# Nanobody mutations against a bacterial EthD family reductase

The target is a bacterial EthD family reductase: MPKVVITAQVEDPVKWEKGFRTHGNLFKSQTVTKPINFATITGNHVAVCAEPDDLGTFMKVLDSPATAEAMASDGVKRETVKVFVLDKEFKV

The starting nanobody, numbered sequentially rather than by an antibody scheme: EVQLVESGGGVVQPGGSLRLSCAASGFLVSRNTMYWYRQAAGIERELIAAIDSDGTIVYVDSVKGRFTISRDNSENTMYLQMNSLRAEDTGLYYCARLGIVRRGNVYTWSSIWGQGTLVTVSS

The predicted pose of the binder on its target:
């Protein structure tokens, strides 16, 4: 299953991470059962990498009001969100 | 030509009501997650309410019980009924389509905003 990378600006990366870590049930509803890797960097940017079990359901729930509410609660500037479906591979 | 046009803003006294409209063209409201945001002077836009294609609705706590989001699919229009208005509800109200749009096998992030409609709550 392809990995999905999501980037965004946030109001406060510490607040964002605290809220992000509370959304386990939401992530399960997005069909994410594997570990989620993420980073916070200077300039109030975050990046998340998830490997959902079902991409279609992941995208539908990501686009849902429940995810929008979670993002708003975590201080995510939703207009800055970028979604990358990693559908290409270079074998080394 | 994807466009969102808000209307229905105005000046009301505290406790009053307004109904905002968001007319969409170039896509179907019924097939997208639609949002209302508001922006007070000097503050970043904040989420107010959302409705998805299945009719699932979310409100932020500050408006629960006072605001009602709805849509009319035959008119391709989303609404925000605002009751029991307070001074802190003053601001520019935007409708938006924010999120993933699927075209065939391609997923694209889309951020479409209206120009906003002004709501002023003052006595």
């Amino acid at each position: 299953m392809p990995k999905v990378v999501i980037t965004a600006q946030v109001e406060d990366p510490v607040k964002w991470e605290k809220g992000f870590r509370t959304h386990g049930n939401l992530f399960k509803s997005q069909t994410v059962t594997k570990p989620i890797n993420f980073a916070t960097i200077t300039g109030n940017h975050v990046a998340v990498c998830a490997e959902p079990d079902d991409l279609g359901t992941f995208m539908k729930v990501l686009d849902s009001p429940a995810t929008a509410e979670a993002m708003a609660s975590d201080g995510v500037k939703r207009e800055t969100v970028k979604v990358f479906v990693l559908d290409k591979e270079f074998k080394v | 030509e994807v466009q969102l046009v808000e209307s229905g803003g105005g000046v009301v006294q505290p406790g009053g009501s307004l109904r905002l409209s968001c007319a969409a063209s170039g896509f179907l409201v019924s097939r997208n997650t639609m949002y209302w945001y508001r922006q007070a002077a000097g503050i970043e836009r904040e989420l107010i309410a959302a409705i998805d294609s299945d009719g699932t609705i979310v409100y932020v706590d500050s408006v629960k019980g006072r605001f009602t989001i709805s849509r009319d699919n035959s008119e391709n229009t989303m609404y925000l009924q605002m009751n029991s208005l307070r001074a802190e509800d003053t601001g520019l109200y935007y409708c938006a389509r924010l999120g993933i749009v699927r075209r065939g096998n391609v997923y694209t992030w889309s951020s479409i905003w209206g120009q906003g409609t002004l709501v002023t709550v003052s006595s």

All structures and effects on binding described here come from computational prediction, not from experiments.

## Round 1: Leu98→Gln

What happens when Leu98 in the binder's CDR3 becomes glutamine?

Predicted affinity rises sharply, and this variant becomes the running best. The starting design has no reliable placement on the target, whereas Gln98 hydrogen-bonds to target Arg78. A polar amide probably suits this charged neighbor better than leucine, whose side chain cannot accept a hydrogen bond.

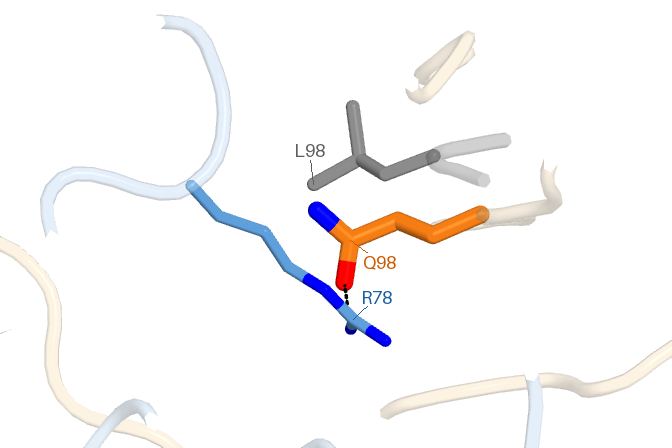
Leu98→Gln beside target Arg78, with the old side chain gray, the new one orange and the target blue. Only one of the repeated predictions is pictured each time, with dashes for its possible hydrogen bonds; the text counts only contacts that most of the models share.

## Round 2: Tyr35→Gln/Asp52→Phe

How does the binder fare with glutamine at CDR1 position 35 and phenylalanine at CDR2 position 52?

Predicted affinity falls steeply, so the running best stands. Tyr35 had rested against target Ala68 and hydrogen-bonded to target Arg78, while Asp52 lay against target Pro65. The double mutant cannot be placed with confidence, and this round alone cannot apportion the blame.

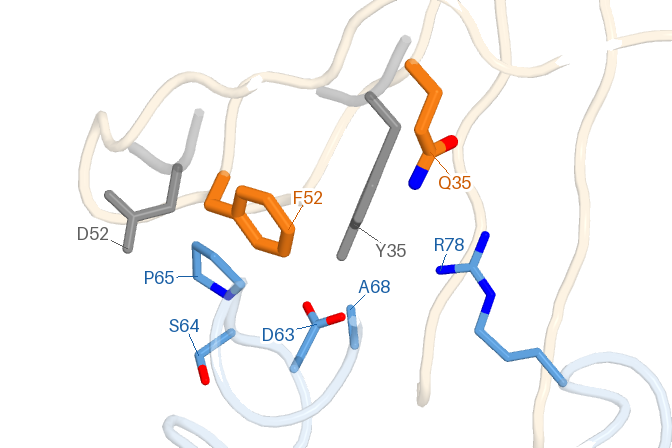
Tyr35→Gln/Asp52→Phe with target Asp63, Ser64, Pro65, Ala68 and Arg78.

## Round 3: Asp52→Gln/Tyr59→Glu

What follows from two CDR2 mutations, Asp52 to glutamine and Tyr59 to glutamate?

The pair lowers predicted affinity and is set aside. Gln52 keeps the contact with target Pro65 and adds neighboring Ser64, while Glu59 loses tyrosine's faint touch on target Glu69. Among other shifts, binder Tyr35 loses its hydrogen bond to target Arg78, which may outweigh the contacts gained.

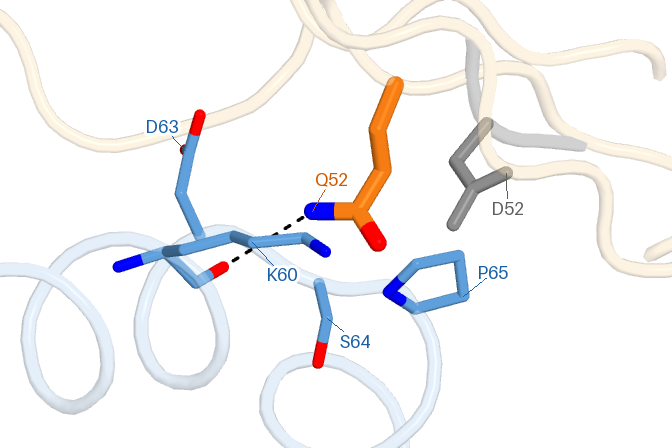
Asp52→Gln with target Lys60, Asp63, Ser64 and Pro65.

## Round 4: Gln98→Glu

What does exchanging the amide of CDR3 Gln98 for an acid do?

It brings a large fall in predicted affinity, and Gln98 stays. Glutamate might seem a natural partner for target Arg78, glutamine's hydrogen-bond partner, yet no dependable binding mode emerges. The site appears to prefer a neutral polar group, perhaps because burying a charge is costly.

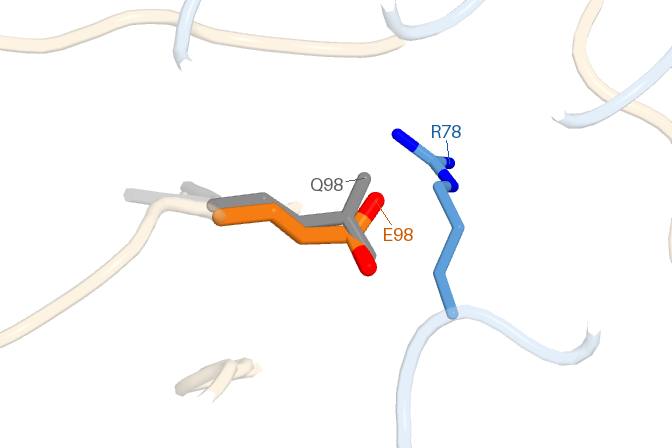
Gln98→Glu with target Arg78.

## Round 5: Tyr59→His

How does histidine compare with tyrosine at CDR2 position 59?

Predicted affinity rises, and His59 joins the running best. Either ring only grazes target Glu69. Elsewhere, binder Asn105 gains a contact with target Val85, but the local contacts do not explain the improvement.

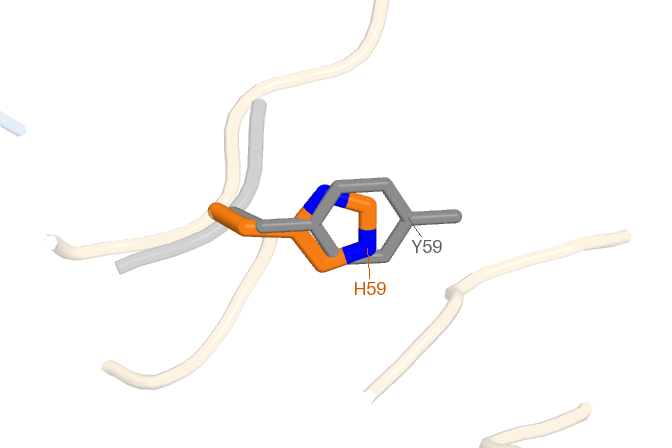
Tyr59→His, with no target residue near enough to draw.

## Round 6: Asp52→Ile/Tyr107→Ile

What if isoleucine replaces both Asp52 in CDR2 and Tyr107 in CDR3?

Predicted affinity falls a long way, and neither is kept. Ile52 still meets target Pro65. Ile107 retains the contact with target Met59 and the backbone hydrogen bond to target Val83, but leans on Val83 in place of Val85. Binder Asp54 also loses its salt bridge to target Lys60. Either mutation could be responsible.

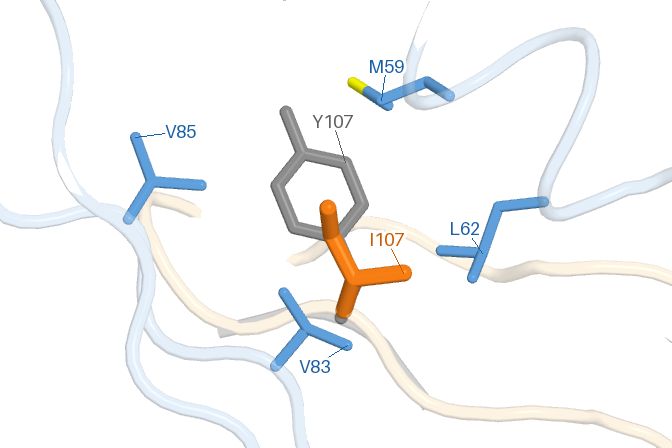
Tyr107→Ile with target Met59, Leu62, Val83 and Val85.

## Round 7: Tyr35→Gln

What is the effect of changing only CDR1 Tyr35 to glutamine?

The fall in predicted affinity is severe, so tyrosine remains. This mutation alone leaves the binder without a convincing placement. Glutamine can form hydrogen bonds, but probably lacks the reach and flat surface that let tyrosine engage target Arg78 and Ala68 together.

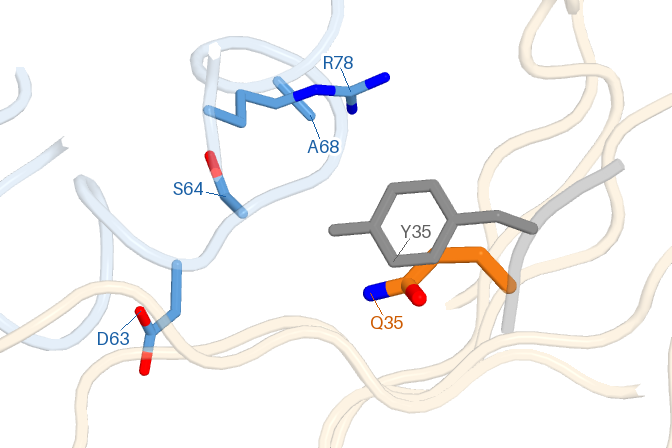
Tyr35→Gln with target Asp63, Ser64, Ala68 and Arg78.

## Round 8: Asn105→Tyr/Trp109→Glu

How does the design respond to tyrosine at 105 and glutamate at 109, both in CDR3?

Predicted affinity falls sharply, and the pair is dropped. Asn105 had hydrogen-bonded to target Asp87 and, backbone to backbone, to target Val85; Tyr105 makes no lasting contact. Trp109 had nestled against target Leu62, Met71, Arg78 and Val81. Glu109 forms a salt bridge with Arg78 and touches target Glu79, but abandons the nonpolar partners. Both losses plausibly contribute.

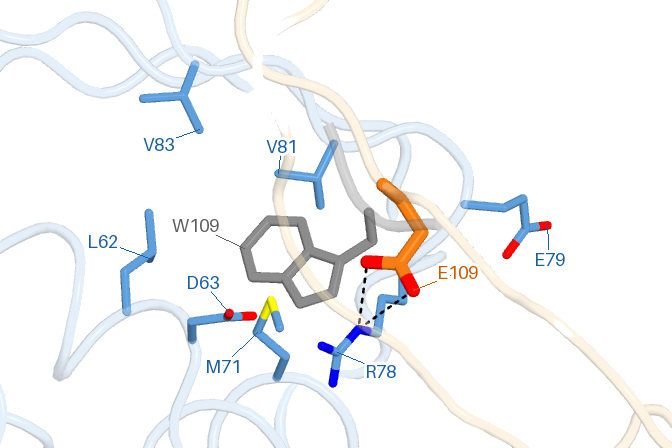
Trp109→Glu with target residues including Leu62, Met71, Arg78, Glu79 and Val81.

## Round 9: Gly99→Arg/Ile100→Leu

What comes of turning the CDR3 neighbors Gly99 and Ile100 into arginine and leucine?

Together they raise predicted affinity, and both are carried forward. Position 99 still only brushes target Asp63. Leu100, like isoleucine, lies against target Met59, Leu62 and Asp63, with its backbone hydrogen-bonded to Asp63.

The benefit may be indirect. Binder Glu44 gains a salt bridge to target Lys77, Val106 reaches target Lys82, and Trp109 hydrogen-bonds to target Asp63, although Asp54 and Asn105 lose contacts. Neither mutation can be credited alone.

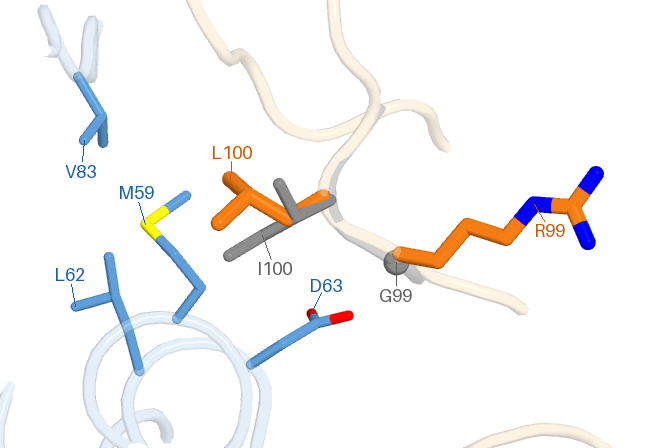
Gly99→Arg/Ile100→Leu with target Met59, Leu62, Asp63 and Val83.

## Round 10: Trp109→Gln

How does glutamine perform in place of CDR3 Trp109?

Predicted affinity falls, and the running best keeps tryptophan. Gln109 hydrogen-bonds to target Arg78 and touches Glu79 beside it, but gives up target Leu62, Met71 and Val81 and the bond to Asp63. A new polar contact seems poor compensation for uncovering this hydrophobic patch.

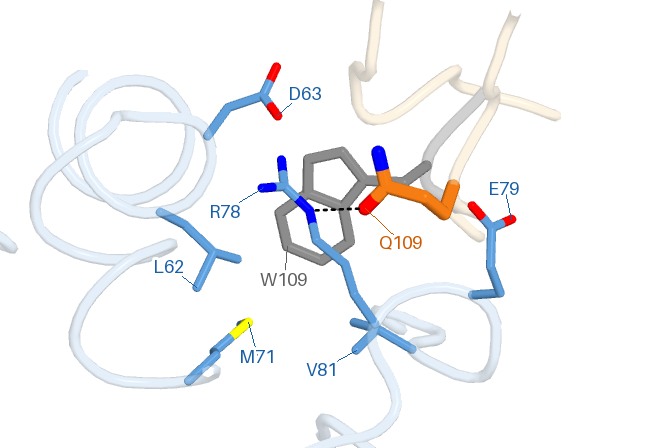
Trp109→Gln with target Leu62, Asp63, Met71, Arg78, Glu79 and Val81.

## Round 11: Tyr107→Trp

What does a larger aromatic ring do at CDR3 position 107?

Predicted affinity holds about steady, and Tyr107 is retained. Tryptophan preserves the contact with target Met59 and the backbone hydrogen bond to target Val83 while losing target Val85. That last contact may be dispensable when a large ring still covers Met59.

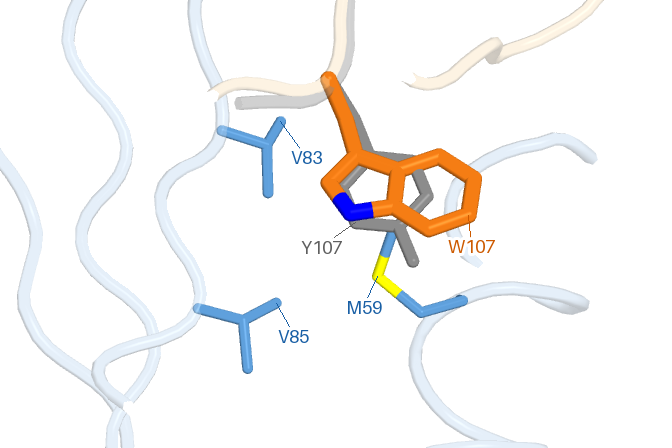
Tyr107→Trp with target Met59, Val83 and Val85.

## Round 12: Asn105→Arg

What happens with arginine in place of CDR3 Asn105?

There is little change in predicted affinity, and arginine is not adopted. In the running best, Asn105 now only skims target Val83, Phe84, Val85 and Asp87. Arg105 puts a positive charge near target Lys88 at no evident cost, possibly because water screens the repulsion.

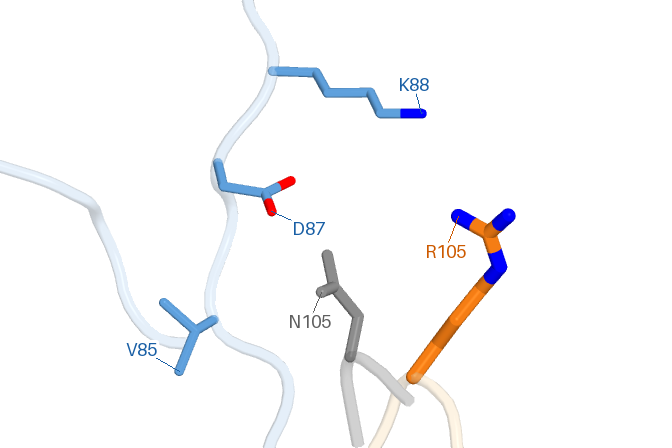
Asn105→Arg with target Val85, Asp87 and Lys88.

## Round 13: Val58→Asp/Arg99→Lys

Where do aspartate at CDR2 position 58 and lysine at CDR3 position 99 leave the design?

Predicted affinity falls below that of the running best, which stands. Asp58 touches target Pro65 and Glu69 as valine did, but brings a negative charge close to that glutamate. Lys99, like arginine, hardly reaches target Asp63. Repulsion at position 58 is a plausible cause, though it is not tested separately.

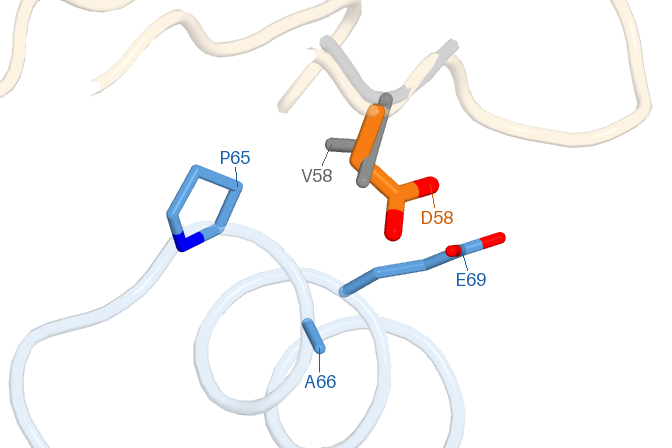
Val58→Asp with target Pro65, Ala66 and Glu69.

## Round 14: Ala50→Leu

What is the result of enlarging CDR2 Ala50 to leucine?

The mutation lowers predicted affinity and is discarded. Both side chains meet target Pro65, but with leucine, binder Thr33 loses that proline while Thr56 gains it, and Tyr35 shifts its packing from target Ala68 to Arg78. The extra bulk may disturb a close fit against the helix.

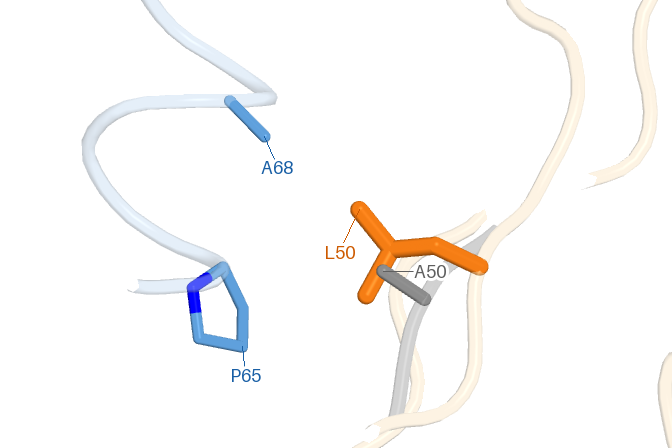
Ala50→Leu with target Pro65 and Ala68.

## Round 15: Asp52→Met

How does a flexible, nonpolar methionine fare at CDR2 position 52?

Predicted affinity falls heavily, so Asp52 stays. Methionine still rests on target Pro65, and the only contact lost is between binder Leu100 and target Met59. So small a difference does not account for the size of the fall.

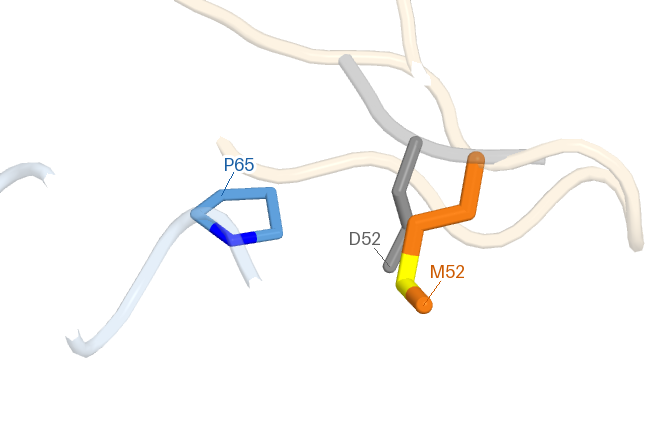
Asp52→Met with target Pro65.

## Round 16: Asp52→Thr

What about a short, polar threonine at the same position?

Again predicted affinity falls steeply, and aspartate is kept. The contact with target Pro65 survives, but binder Tyr35 loses its hydrogen bond to target Arg78, and Glu44 its salt bridge to target Lys77. The branched side chain may alter how the whole binder sits.

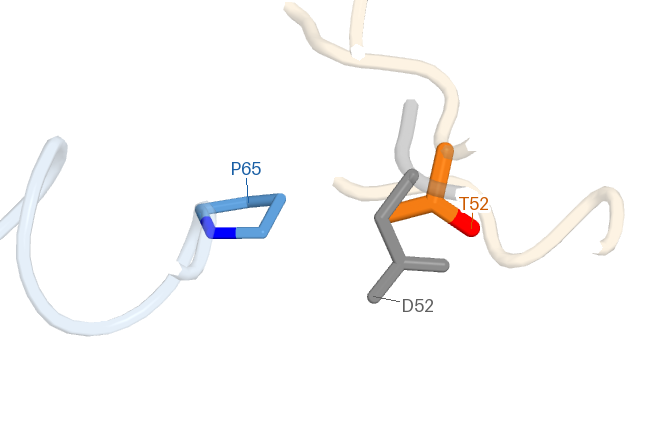
Asp52→Thr with target Pro65.

## Round 17: Asn105→Met/Thr108→Tyr

What do methionine at 105 and tyrosine at 108 do together in CDR3?

Predicted affinity falls, leaving the running best unchanged. Met105 remains as marginal to the interface as asparagine. Thr108 had pressed against target Lys82, whereas Tyr108 merely grazes target Val81. Losing that strand contact may matter, but the two mutations' effects cannot be separated.

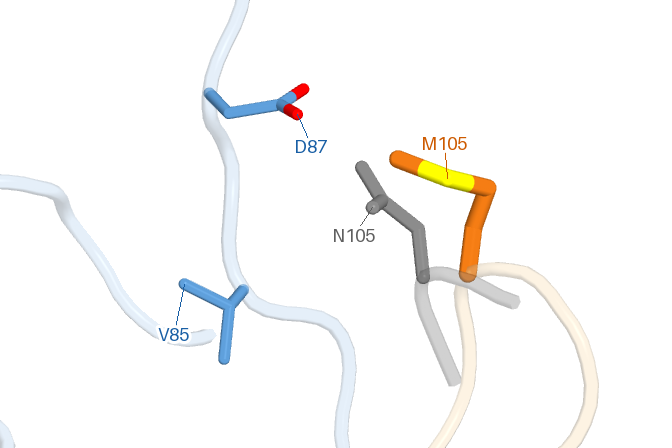
Asn105→Met with target Val85 and Asp87.

## Round 18: Thr56→Trp

What follows when CDR2 Thr56 becomes tryptophan?

Predicted affinity is essentially unmoved, and threonine stays. Both residues make only glancing contact with target Pro65, which suggests that the added ring finds no useful surface to cover.

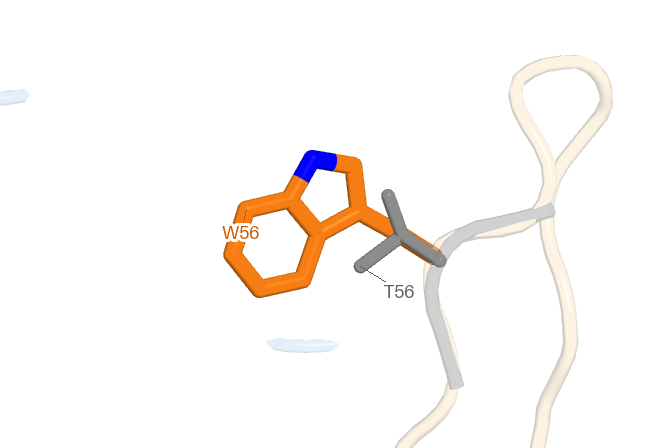
Thr56→Trp, with no target residue close enough to show.

## Round 19: Asp52→Gly/Trp109→Phe

How does the binder do with glycine at CDR2 position 52 and phenylalanine at CDR3 position 109?

Predicted affinity stays roughly level, and the pair is not taken up. Gly52 scarcely reaches target Pro65, while binder Thr33 gains a hydrogen bond to the backbone of target Asp63. Phe109 keeps target Met71, Arg78 and Val81 but loses Leu62 and the bond to Asp63. Glycine may avoid crowding and phenylalanine may cover enough of the patch, although one mutation could be offsetting the other.

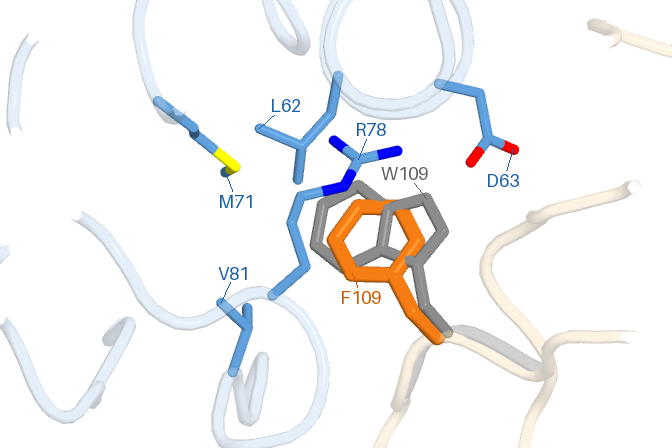
Trp109→Phe with target Leu62, Asp63, Met71, Arg78 and Val81.

## Leu98→Gln/Tyr59→His/Gly99→Arg/Ile100→Leu

The best design overall is the running best from round 9, which carries these four mutations. Its interface is confidently modelled, and its predicted affinity is far above that of the start.

Its sequence: EVQLVESGGGVVQPGGSLRLSCAASGFLVSRNTMYWYRQAAGIERELIAAIDSDGTIVHVDSVKGRFTISRDNSENTMYLQMNSLRAEDTGLYYCARQRLVRRGNVYTWSSIWGQGTLVTVSS

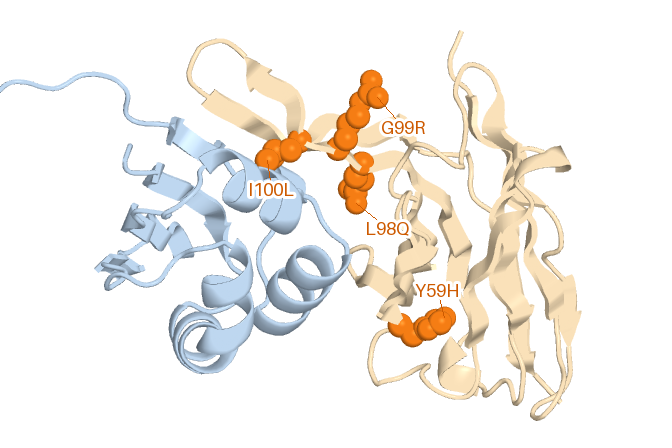
The final complex, with the target pale blue, the binder pale orange and side chains that differ from the start as orange spheres.

## What this target wants from a binder

The predictions favor neutral hydrogen-bonding partners for target Arg78: tyrosine at binder position 35 and glutamine at 98. In CDR3 they favor hydrophobic cover, with Leu100 against target Met59 and Leu62, an aromatic ring at 107 on Met59, and another at 109 over target Met71 and Val81. Binder Val106 and Thr108 lie along the target strand, whose Val83 pairs with the backbone of Tyr107.

Around target Pro65, the favored binder residues are compact: Ala50, Asp52 and Val58, with Gly52 tolerated at least alongside Phe109. His59 and the Arg99/Leu100 pair also raise predicted affinity, for less evident reasons. Binder positions 56 and 105 look more permissive.

The predictions argue against leucine or glutamate at 98, glutamine at 35, leucine at 50, methionine or threonine at 52, and polar, non-aromatic replacements at 109. Judging only from paired mutations, an acid at 58 and tyrosine at 108 also deserve caution.